Designing an antibody Fv against Cas2

An arginine projects from a helix of the CRISPR-associated endoribonuclease Cas2 from Propionibacteriaceae, offering a charged tip and a long aliphatic stem. Around it lies a mostly helical site where small hydrophobic patches sit among charged residues.

Target sequence: MRQDSHRYLIAYDVPDDKRRGHMAVTLKRFGLRVQFSVFMVDCSPSHVLVLQRELEDIMDRDQDSVLVSDLGLSKTADDRAVTWLGHSRYIVGDGSMII

Starting Fv: VH: EVQLVESGGGLVQPGGSLRLSCAASGFTFSDYVMNWVRQAPGKGLEWVGEILLPEPGSTTHYAESVKGRFTISRDDSKNSLYLQMNSLKTEDTAVYYCARRPSGRSWKEGGLFGFDPWGQGTTVTVSS VL: DIVMTQTPLSLSVTPGQPASISCKSSQSLVFDDSFIILNWVLQKPGQSPQRLIYENSNRASGVPDRFSGSGSGTDFTLKISRVEAEDVGVYYCMQFDMLYTFGQGTKLEIK

Modelled complex:
Amino acid sequence: MRQDSHRYLIAYDVPDDKRRGHMAVTLKRFGLRVQFSVFMVDCSPSHVLVLQRELEDIMDRDQDSVLVSDLGLSKTADDRAVTWLGHSRYIVGDGSMII
Amino acid sequence: EVQLVESGGGLVQPGGSLRLSCAASGFTFSDYVMNWVRQAPGKGLEWVGEILLPEPGSTTHYAESVKGRFTISRDDSKNSLYLQMNSLKTEDTAVYYCARRPSGRSWKEGGLFGFDPWGQGTTVTVSS
Amino acid sequence: DIVMTQTPLSLSVTPGQPASISCKSSQSLVFDDSFIILNWVLQKPGQSPQRLIYENSNRASGVPDRFSGSGSGTDFTLKISRVEAEDVGVYYCMQFDMLYTFGQGTKLEIK
């Protein structure tokens, strides 16, 4: 049985330009960039482990940090866990458009 | 030496199906992201899709032109990449290349998103 | 989708002379002011494609130093300082922002 999609907030602090570029391009394949170093990713809990391993293999553990936060089921995450102050950067969900 | 060898190309009618294979050798296949790229006769290169590392549910991405019709899979116990092509159209006629790129795990130098090597290609002809 | 446009589509060069190939993208290929999501690929006659330049300006292993890439934003250039007979083939720029898109290719021939 396939797990339901969760929404993950993934934020990173990577000083090296090359590792940072590789991280951003990798994350764009999984989700949407919502801030300079922040992505929202909708995927199963087992699938996010694949993404985490990819990021760990790119990063330098001594210099880089990556925050991964599970915001819960993708269907309800915007209403329960996310508040936008100022200009809204995106609309997520099935068929949603991102600014 | 690192090698990629495609096979399974041939002549097929529109609406038909075909399965391509790519046999890999000379490297740790499970540490690499694999890709399919095609080239229509006399035309340029067109990316078809990718499949990420093998774990529960290897992630795939596809070009819009093939999404829903083509499926990429890999069998790491056989060092093999596959392309299942369904609902073929005349515009799918091309030489199909498999191509390797690093994952974060295998990346040592060079670009993470560069293809090296490419296979020799296998020809698919979709014609009545 | 990001559209990649190459000019010229065909180029004929006397051996020993320089060559220049332009690639223009429909969107900026610069991330974080410094990371450029553009590669160059070469397909020699009768051969499979091979990597040439990665991330705009870095030569792949085994690529002679007469090849150089430059540019930023939406405008990129591949230069060959002195064309040799072995340089004939079709050159493609390629973006890797979300997925992959190639330019139409530039065929380099010797006069």

Every structure and every effect on binding here comes from computed models of the complex, not from measurement. H: and L: mark the binder's heavy and light chains, and target residues have no prefix. Numbering runs sequentially along each chain.

That arginine, Arg29, initially meets H:Glu50, H:His61, H:Phe113 and L:Tyr100. Each step mutates the baseline, the best design so far.

In step 1, H:phenylalanine 113 to glutamine makes predicted binding weaker. The CDR-H3 ring rests against His22, Val25 and Arg29, whereas the glutamine variant cannot be placed reliably. A flexible polar amide is probably a poor substitute for that broad nonpolar face. The starting design remains the baseline.

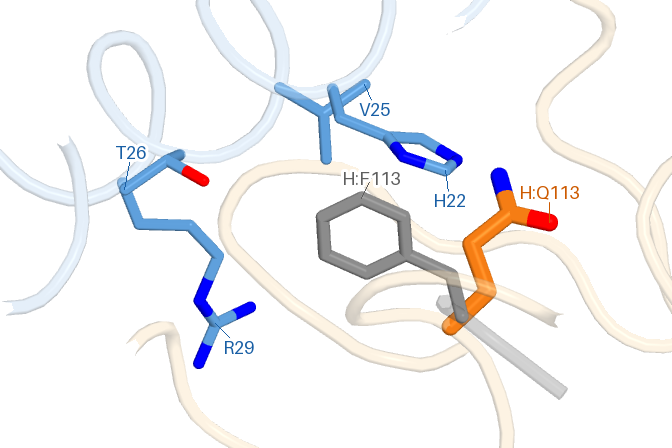
H:phenylalanine 113 to glutamine, with the old side chain gray, the new one orange, and target residues His22, Val25, Thr26 and Arg29 blue. Dashes in these pictures mark polar contacts in a single prediction; the text counts only contacts that most of the models share.

Step 2 takes L:leucine 99 to tryptophan, and the modelled outcome is a much more stable complex. The CDR-L3 leucine only grazes Arg29; tryptophan lies against it and hydrogen bonds to it through the backbone. An indole plausibly suits arginine because its wide, electron-rich face can cover the stem or attract the charge. Elsewhere, H:Pro56 gains contact with Arg53. This becomes the baseline.

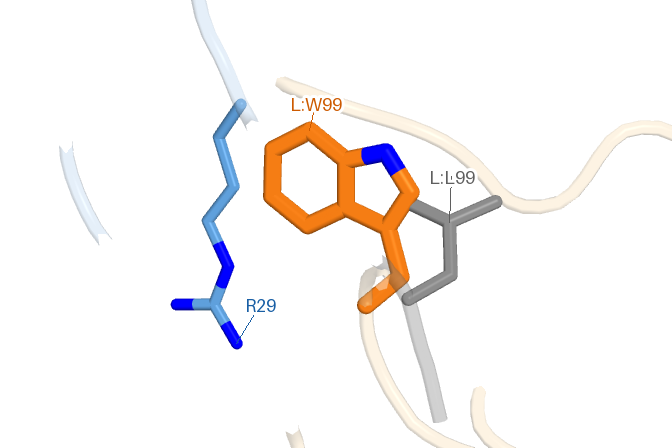
L:leucine 99 to tryptophan, beside Arg29.

Step 3 combines L:phenylalanine 31 to aspartate with L:tryptophan 99 to proline, and the expectation is that they greatly weaken binding. In the baseline, L:Phe31 of CDR-L1 touches Arg20, Gly21, Ala24 and Arg33, while L:Trp99 holds Arg29. No dependable arrangement emerges without these rings, and this step cannot divide the blame. Both mutations are dropped.

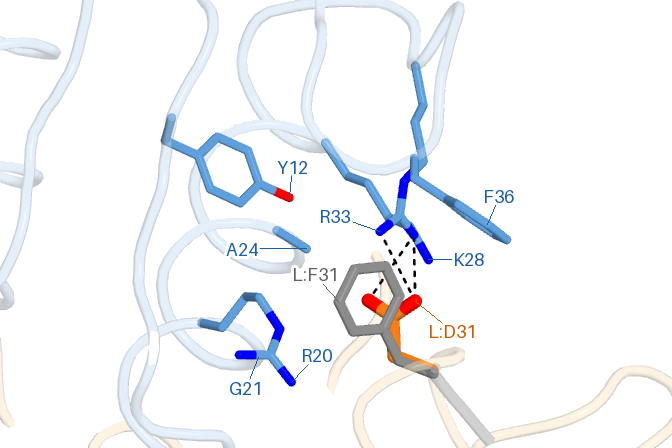
L:phenylalanine 31 to aspartate, among target residues including Arg20, Gly21, Ala24 and Arg33.

In step 4, L:phenylalanine 96 to histidine makes for a far worse predicted binder. This CDR-L3 residue covers Val25 and makes a backbone hydrogen bond to Arg29; with histidine, the binding geometry is uncertain. Since histidine offers the same backbone, the likelier problem is a smaller, more polar ring against the valine. Phenylalanine stays.

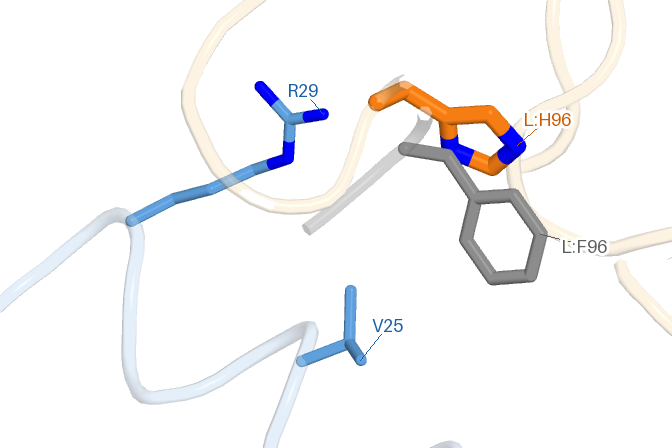
L:phenylalanine 96 to histidine, with Val25 and Arg29.

Step 5 pairs H:leucine 53 to glutamate with H:glycine 114 to glutamine, and in prediction the pair outperforms the baseline. The CDR-H2 leucine hardly reaches Arg53, and glutamate sits near the similarly charged Glu54 and Asp57. Position H:114 makes no consistent target contact in either form, and L:Ser34 loses its hydrogen bond to Asp17. These contacts do not explain the gain, and neither mutation can be credited alone. Both are carried forward.

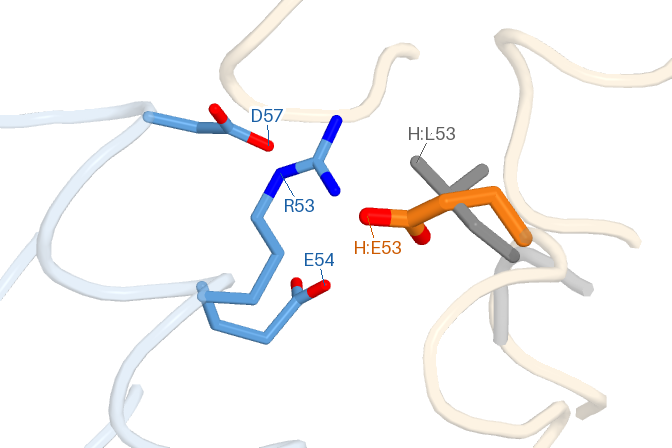
H:leucine 53 to glutamate, with Arg53, Glu54 and Asp57.

In step 6, H:phenylalanine 113 to leucine seems to strongly disfavor the modelled complex relative to the baseline. The ring's fit against His22, Val25 and Arg29 gives way to an unresolved placement. Together with the glutamine result, this suggests that the position needs aromatic size and shape as well as hydrophobicity. Phenylalanine is retained.

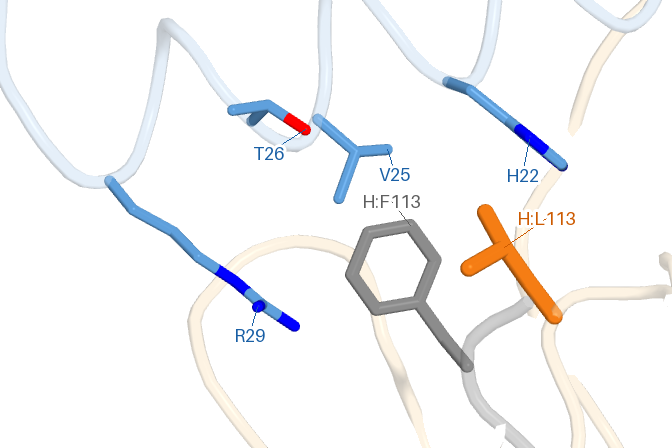
H:phenylalanine 113 to leucine, with His22, Val25, Thr26 and Arg29.

In step 7, H:glycine 57 to phenylalanine plus H:glycine 104 to methionine makes computed binding much weaker. The glycines only skim the target, H:Gly57 at Val50 and H:Gly104 at Asp57 and Ile58. Phenylalanine now meets Ser46, His47 and Val50, methionine meets Thr26, Glu54, Asp57 and Ile58, and H:Arg105 gains a salt bridge to Asp57. However, H:Leu52 leaves Glu54, H:Pro56 leaves Arg53 and H:Leu112 leaves Ile58. The added bulk may displace better packing than it supplies. Neither mutation is kept.

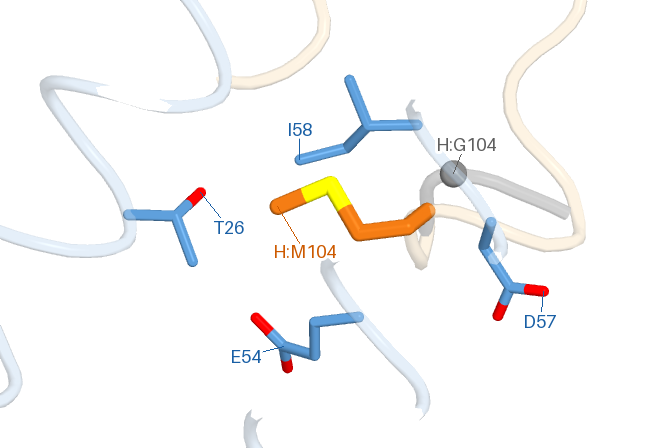
H:glycine 104 to methionine, with Thr26, Glu54, Asp57 and Ile58.

Step 8 joins H:tryptophan 107 to arginine with H:leucine 112 to asparagine, and the predicted outcome is a severely destabilized complex. Both original CDR-H3 residues lean on His22, with tryptophan also reaching Lys18 and leucine Ile58. The variant yields no trustworthy structure. Lost hydrophobic cover or a new positive charge near Lys18 could be responsible. The baseline stands.

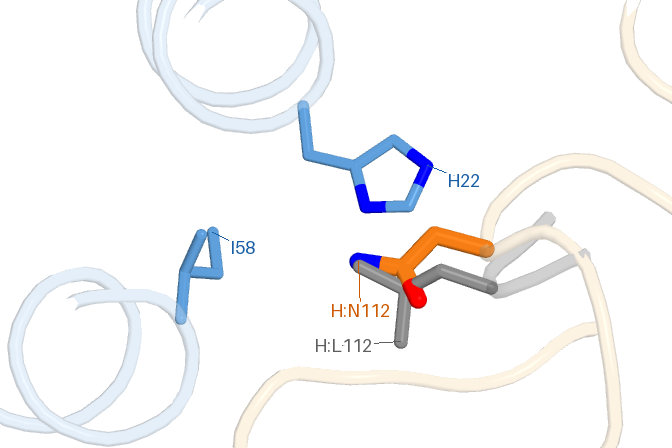
H:leucine 112 to asparagine, with His22 and Ile58.

Step 9 tries H:glycine 104 to tyrosine with L:phenylalanine 96 to arginine, which together are expected to weaken binding sharply. No clear docking position is found. Tyrosine may crowd Asp57 and Ile58, which glycine just brushes, while arginine removes the ring from Val25 and could repel Arg29. Their effects are not separated, and both are discarded.

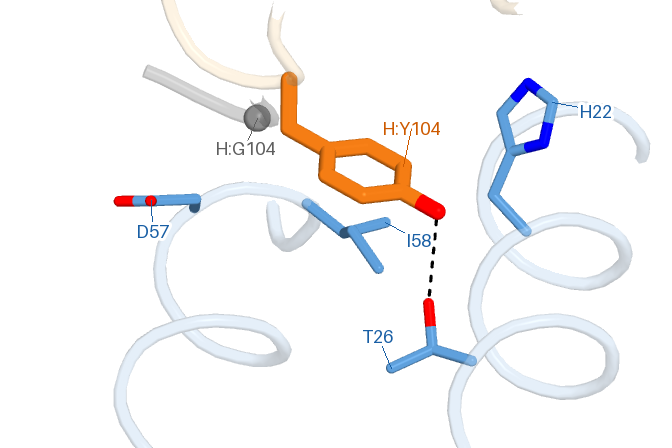
H:glycine 104 to tyrosine, with His22, Thr26, Asp57 and Ile58.

In step 10, H:glycine 104 to arginine makes for a much poorer modelled binder. Where glycine lies lightly beside Asp57 and Ile58, arginine forms no salt bridge and ends up near the positive Arg53. H:Trp107 gains contact with Ile58 and a hydrogen bond to the Asp57 backbone, while L:Phe31 shifts from Arg20, Gly21 and Arg33 to Val25. Repulsion may contribute, but limited room would also fit the methionine and tyrosine variants. Glycine stays.

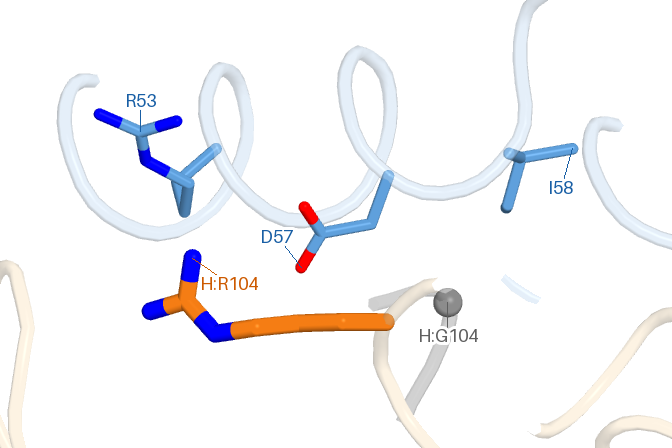
H:glycine 104 to arginine, with Arg53, Asp57 and Ile58.

Step 11 tests L:tryptophan 99 to proline alone, and it underperforms the baseline by a wide computed margin. Tryptophan's packing and backbone hydrogen bond with Arg29 disappear, and proline keeps no regular target contact. L:Phe31 also leaves Arg20, Gly21 and Arg33. Gains elsewhere, including a salt bridge from H:Glu50 to Arg29, apparently cannot compensate. Proline lacks both an aromatic face and a backbone NH, and may distort the loop. It is not adopted.

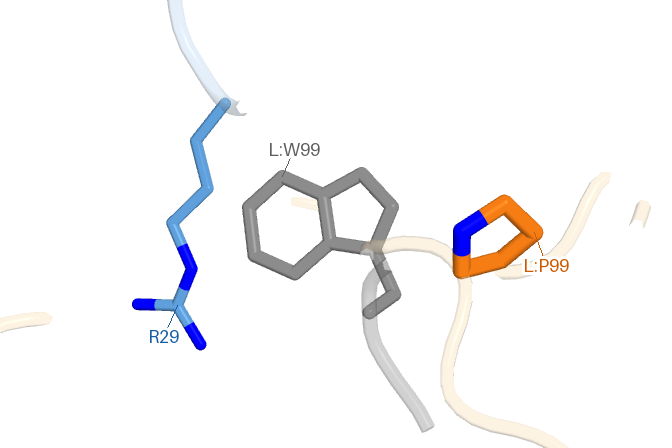
L:tryptophan 99 to proline, beside Arg29.

In step 12, L:tryptophan 99 to glutamate appears to heavily disfavor complex formation in the model. An acid might seem a natural partner for Arg29, yet replacing the indole that covers it leaves no convincing bound arrangement. Leucine, proline and glutamate all trail tryptophan, suggesting that broad aromatic contact matters more here than opposite charge. Tryptophan is retained.

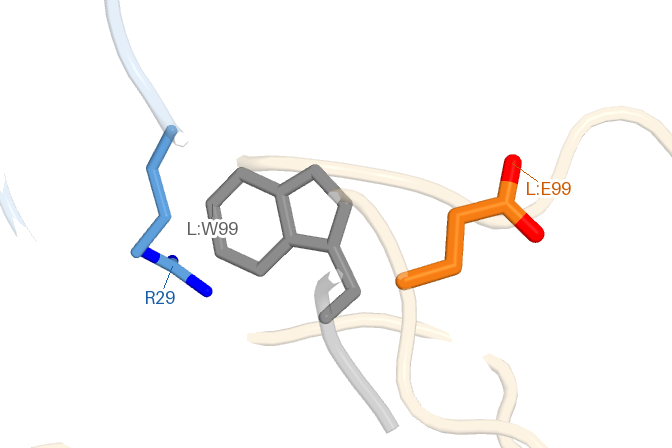
L:tryptophan 99 to glutamate, beside Arg29.

In step 13, H:glutamate 53 to histidine makes predicted binding weaker. Histidine removes the negative charge near Glu54 and Asp57 and hydrogen bonds to Glu54, while H:Trp107 gains contact with Ile58. These changes look helpful, so the contacts leave the result unexplained. Glutamate remains.

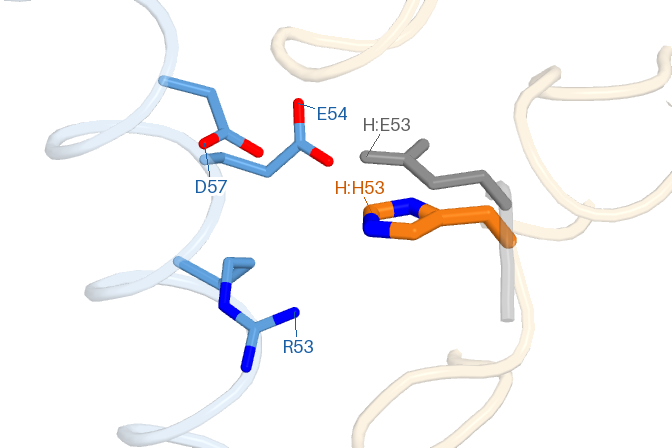
H:glutamate 53 to histidine, with Arg53, Glu54 and Asp57.

Step 14 changes H:proline 56 to phenylalanine, and the computed outcome is a far less stable complex. Proline nestles against Leu49, Val50 and Arg53; phenylalanine instead meets Phe30, Val50 and Leu51. H:Leu52 loses Glu54, and L:Phe31 trades Arg20 and Gly21 for Val25. The compact, rigid proline probably shapes CDR-H2 to fit this helix, and it stays.

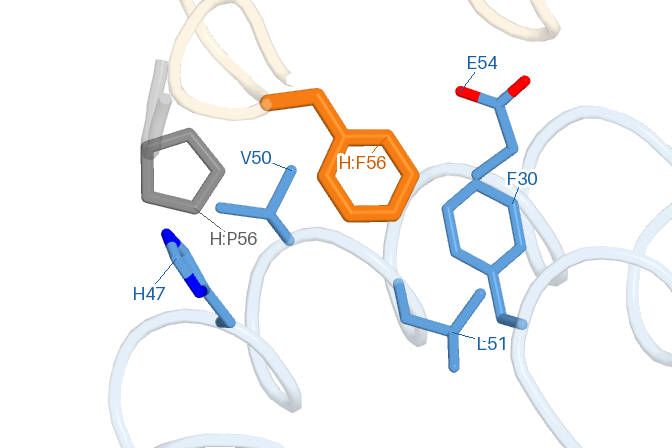
H:proline 56 to phenylalanine, with the old binder overlaid on the new pose near Phe30, His47, Val50, Leu51 and Glu54.

Step 15 combines H:arginine 101 to glycine with H:leucine 112 to proline, and the prediction is greatly weakened binding. H:Arg101 sits near the like-charged Arg29, and H:Leu112 touches His22 and Ile58; the variant's placement is unreliable. Any relief of repulsion may be outweighed by lost packing or an altered CDR-H3 backbone, though neither mutation is isolated. Both are dropped.

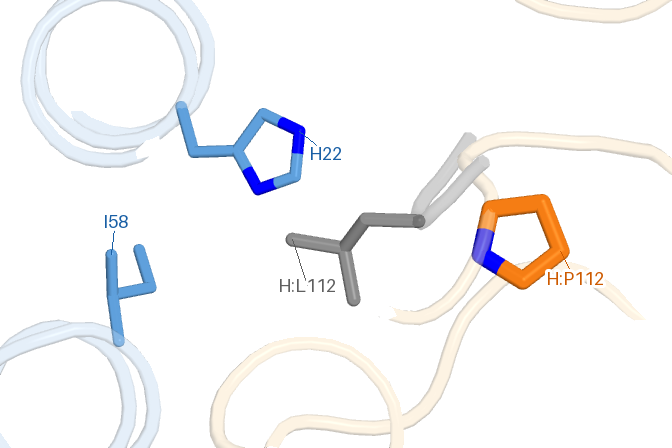
H:leucine 112 to proline, with His22 and Ile58.

In step 16, L:isoleucine 37 to alanine makes for a better predicted binder. The CDR-L1 isoleucine touches Val25, while alanine has no persistent target contact. L:Phe31 moves from Arg20, Gly21 and Arg33 onto Val25 and Lys28, and H:Gly57 gains a backbone hydrogen bond to Arg53. Trimming may let the loops settle better, although similar shifts of L:Phe31 also accompany poorer variants. Alanine joins the baseline.

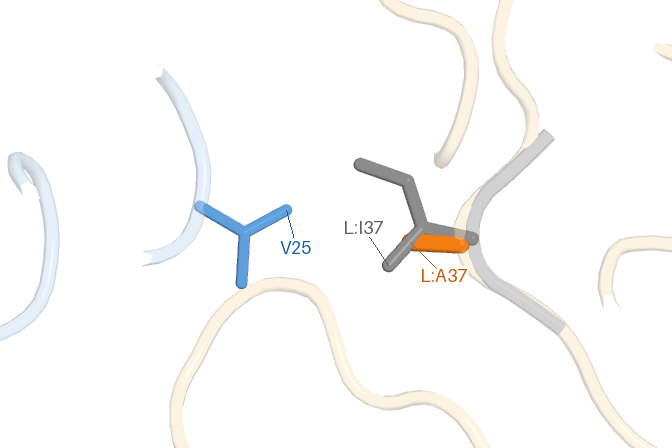
L:isoleucine 37 to alanine, beside Val25.

The best design overall carries H:Glu53, H:Gln114, L:Ala37 and L:Trp99. It is predicted to bind far better than the start, with a confidently modelled interface.

Final Fv: VH: EVQLVESGGGLVQPGGSLRLSCAASGFTFSDYVMNWVRQAPGKGLEWVGEILEPEPGSTTHYAESVKGRFTISRDDSKNSLYLQMNSLKTEDTAVYYCARRPSGRSWKEGGLFQFDPWGQGTTVTVSS VL: DIVMTQTPLSLSVTPGQPASISCKSSQSLVFDDSFIALNWVLQKPGQSPQRLIYENSNRASGVPDRFSGSGSGTDFTLKISRVEAEDVGVYYCMQFDMWYTFGQGTKLEIK

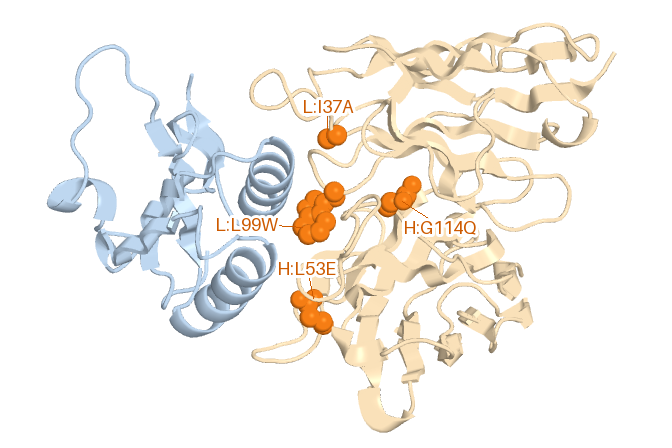
The whole final complex, with the target pale blue, the binder pale orange and side chains that differ from the start as orange spheres.

The predictions favor aromatic cover along the helix bearing His22, Val25 and Arg29: tryptophan at L:99 and phenylalanine at H:113 and L:96. H:Trp107, H:Leu112 and L:Phe31 extend that cover, though they are tested only in paired mutations. Around it, L:Asp32 pairs with Arg20 and Arg33, L:Glu55 with Lys18 and L:Asp97 with Lys28, salt bridges whose importance is untested.

At Arg53, the models favor a CDR-H2 that keeps H:Pro56 and offers backbone hydrogen bonds. They also prefer glutamate to histidine at H:53, where it forms a salt bridge with Arg53 in the final complex despite its acidic neighbors. Small residues are favored at H:104 and L:37. The predictions argue against replacing the central rings with polar, aliphatic or charged side chains, adding bulk at H:56 or H:104, and choosing a mutation merely because it adds contacts or an opposite charge.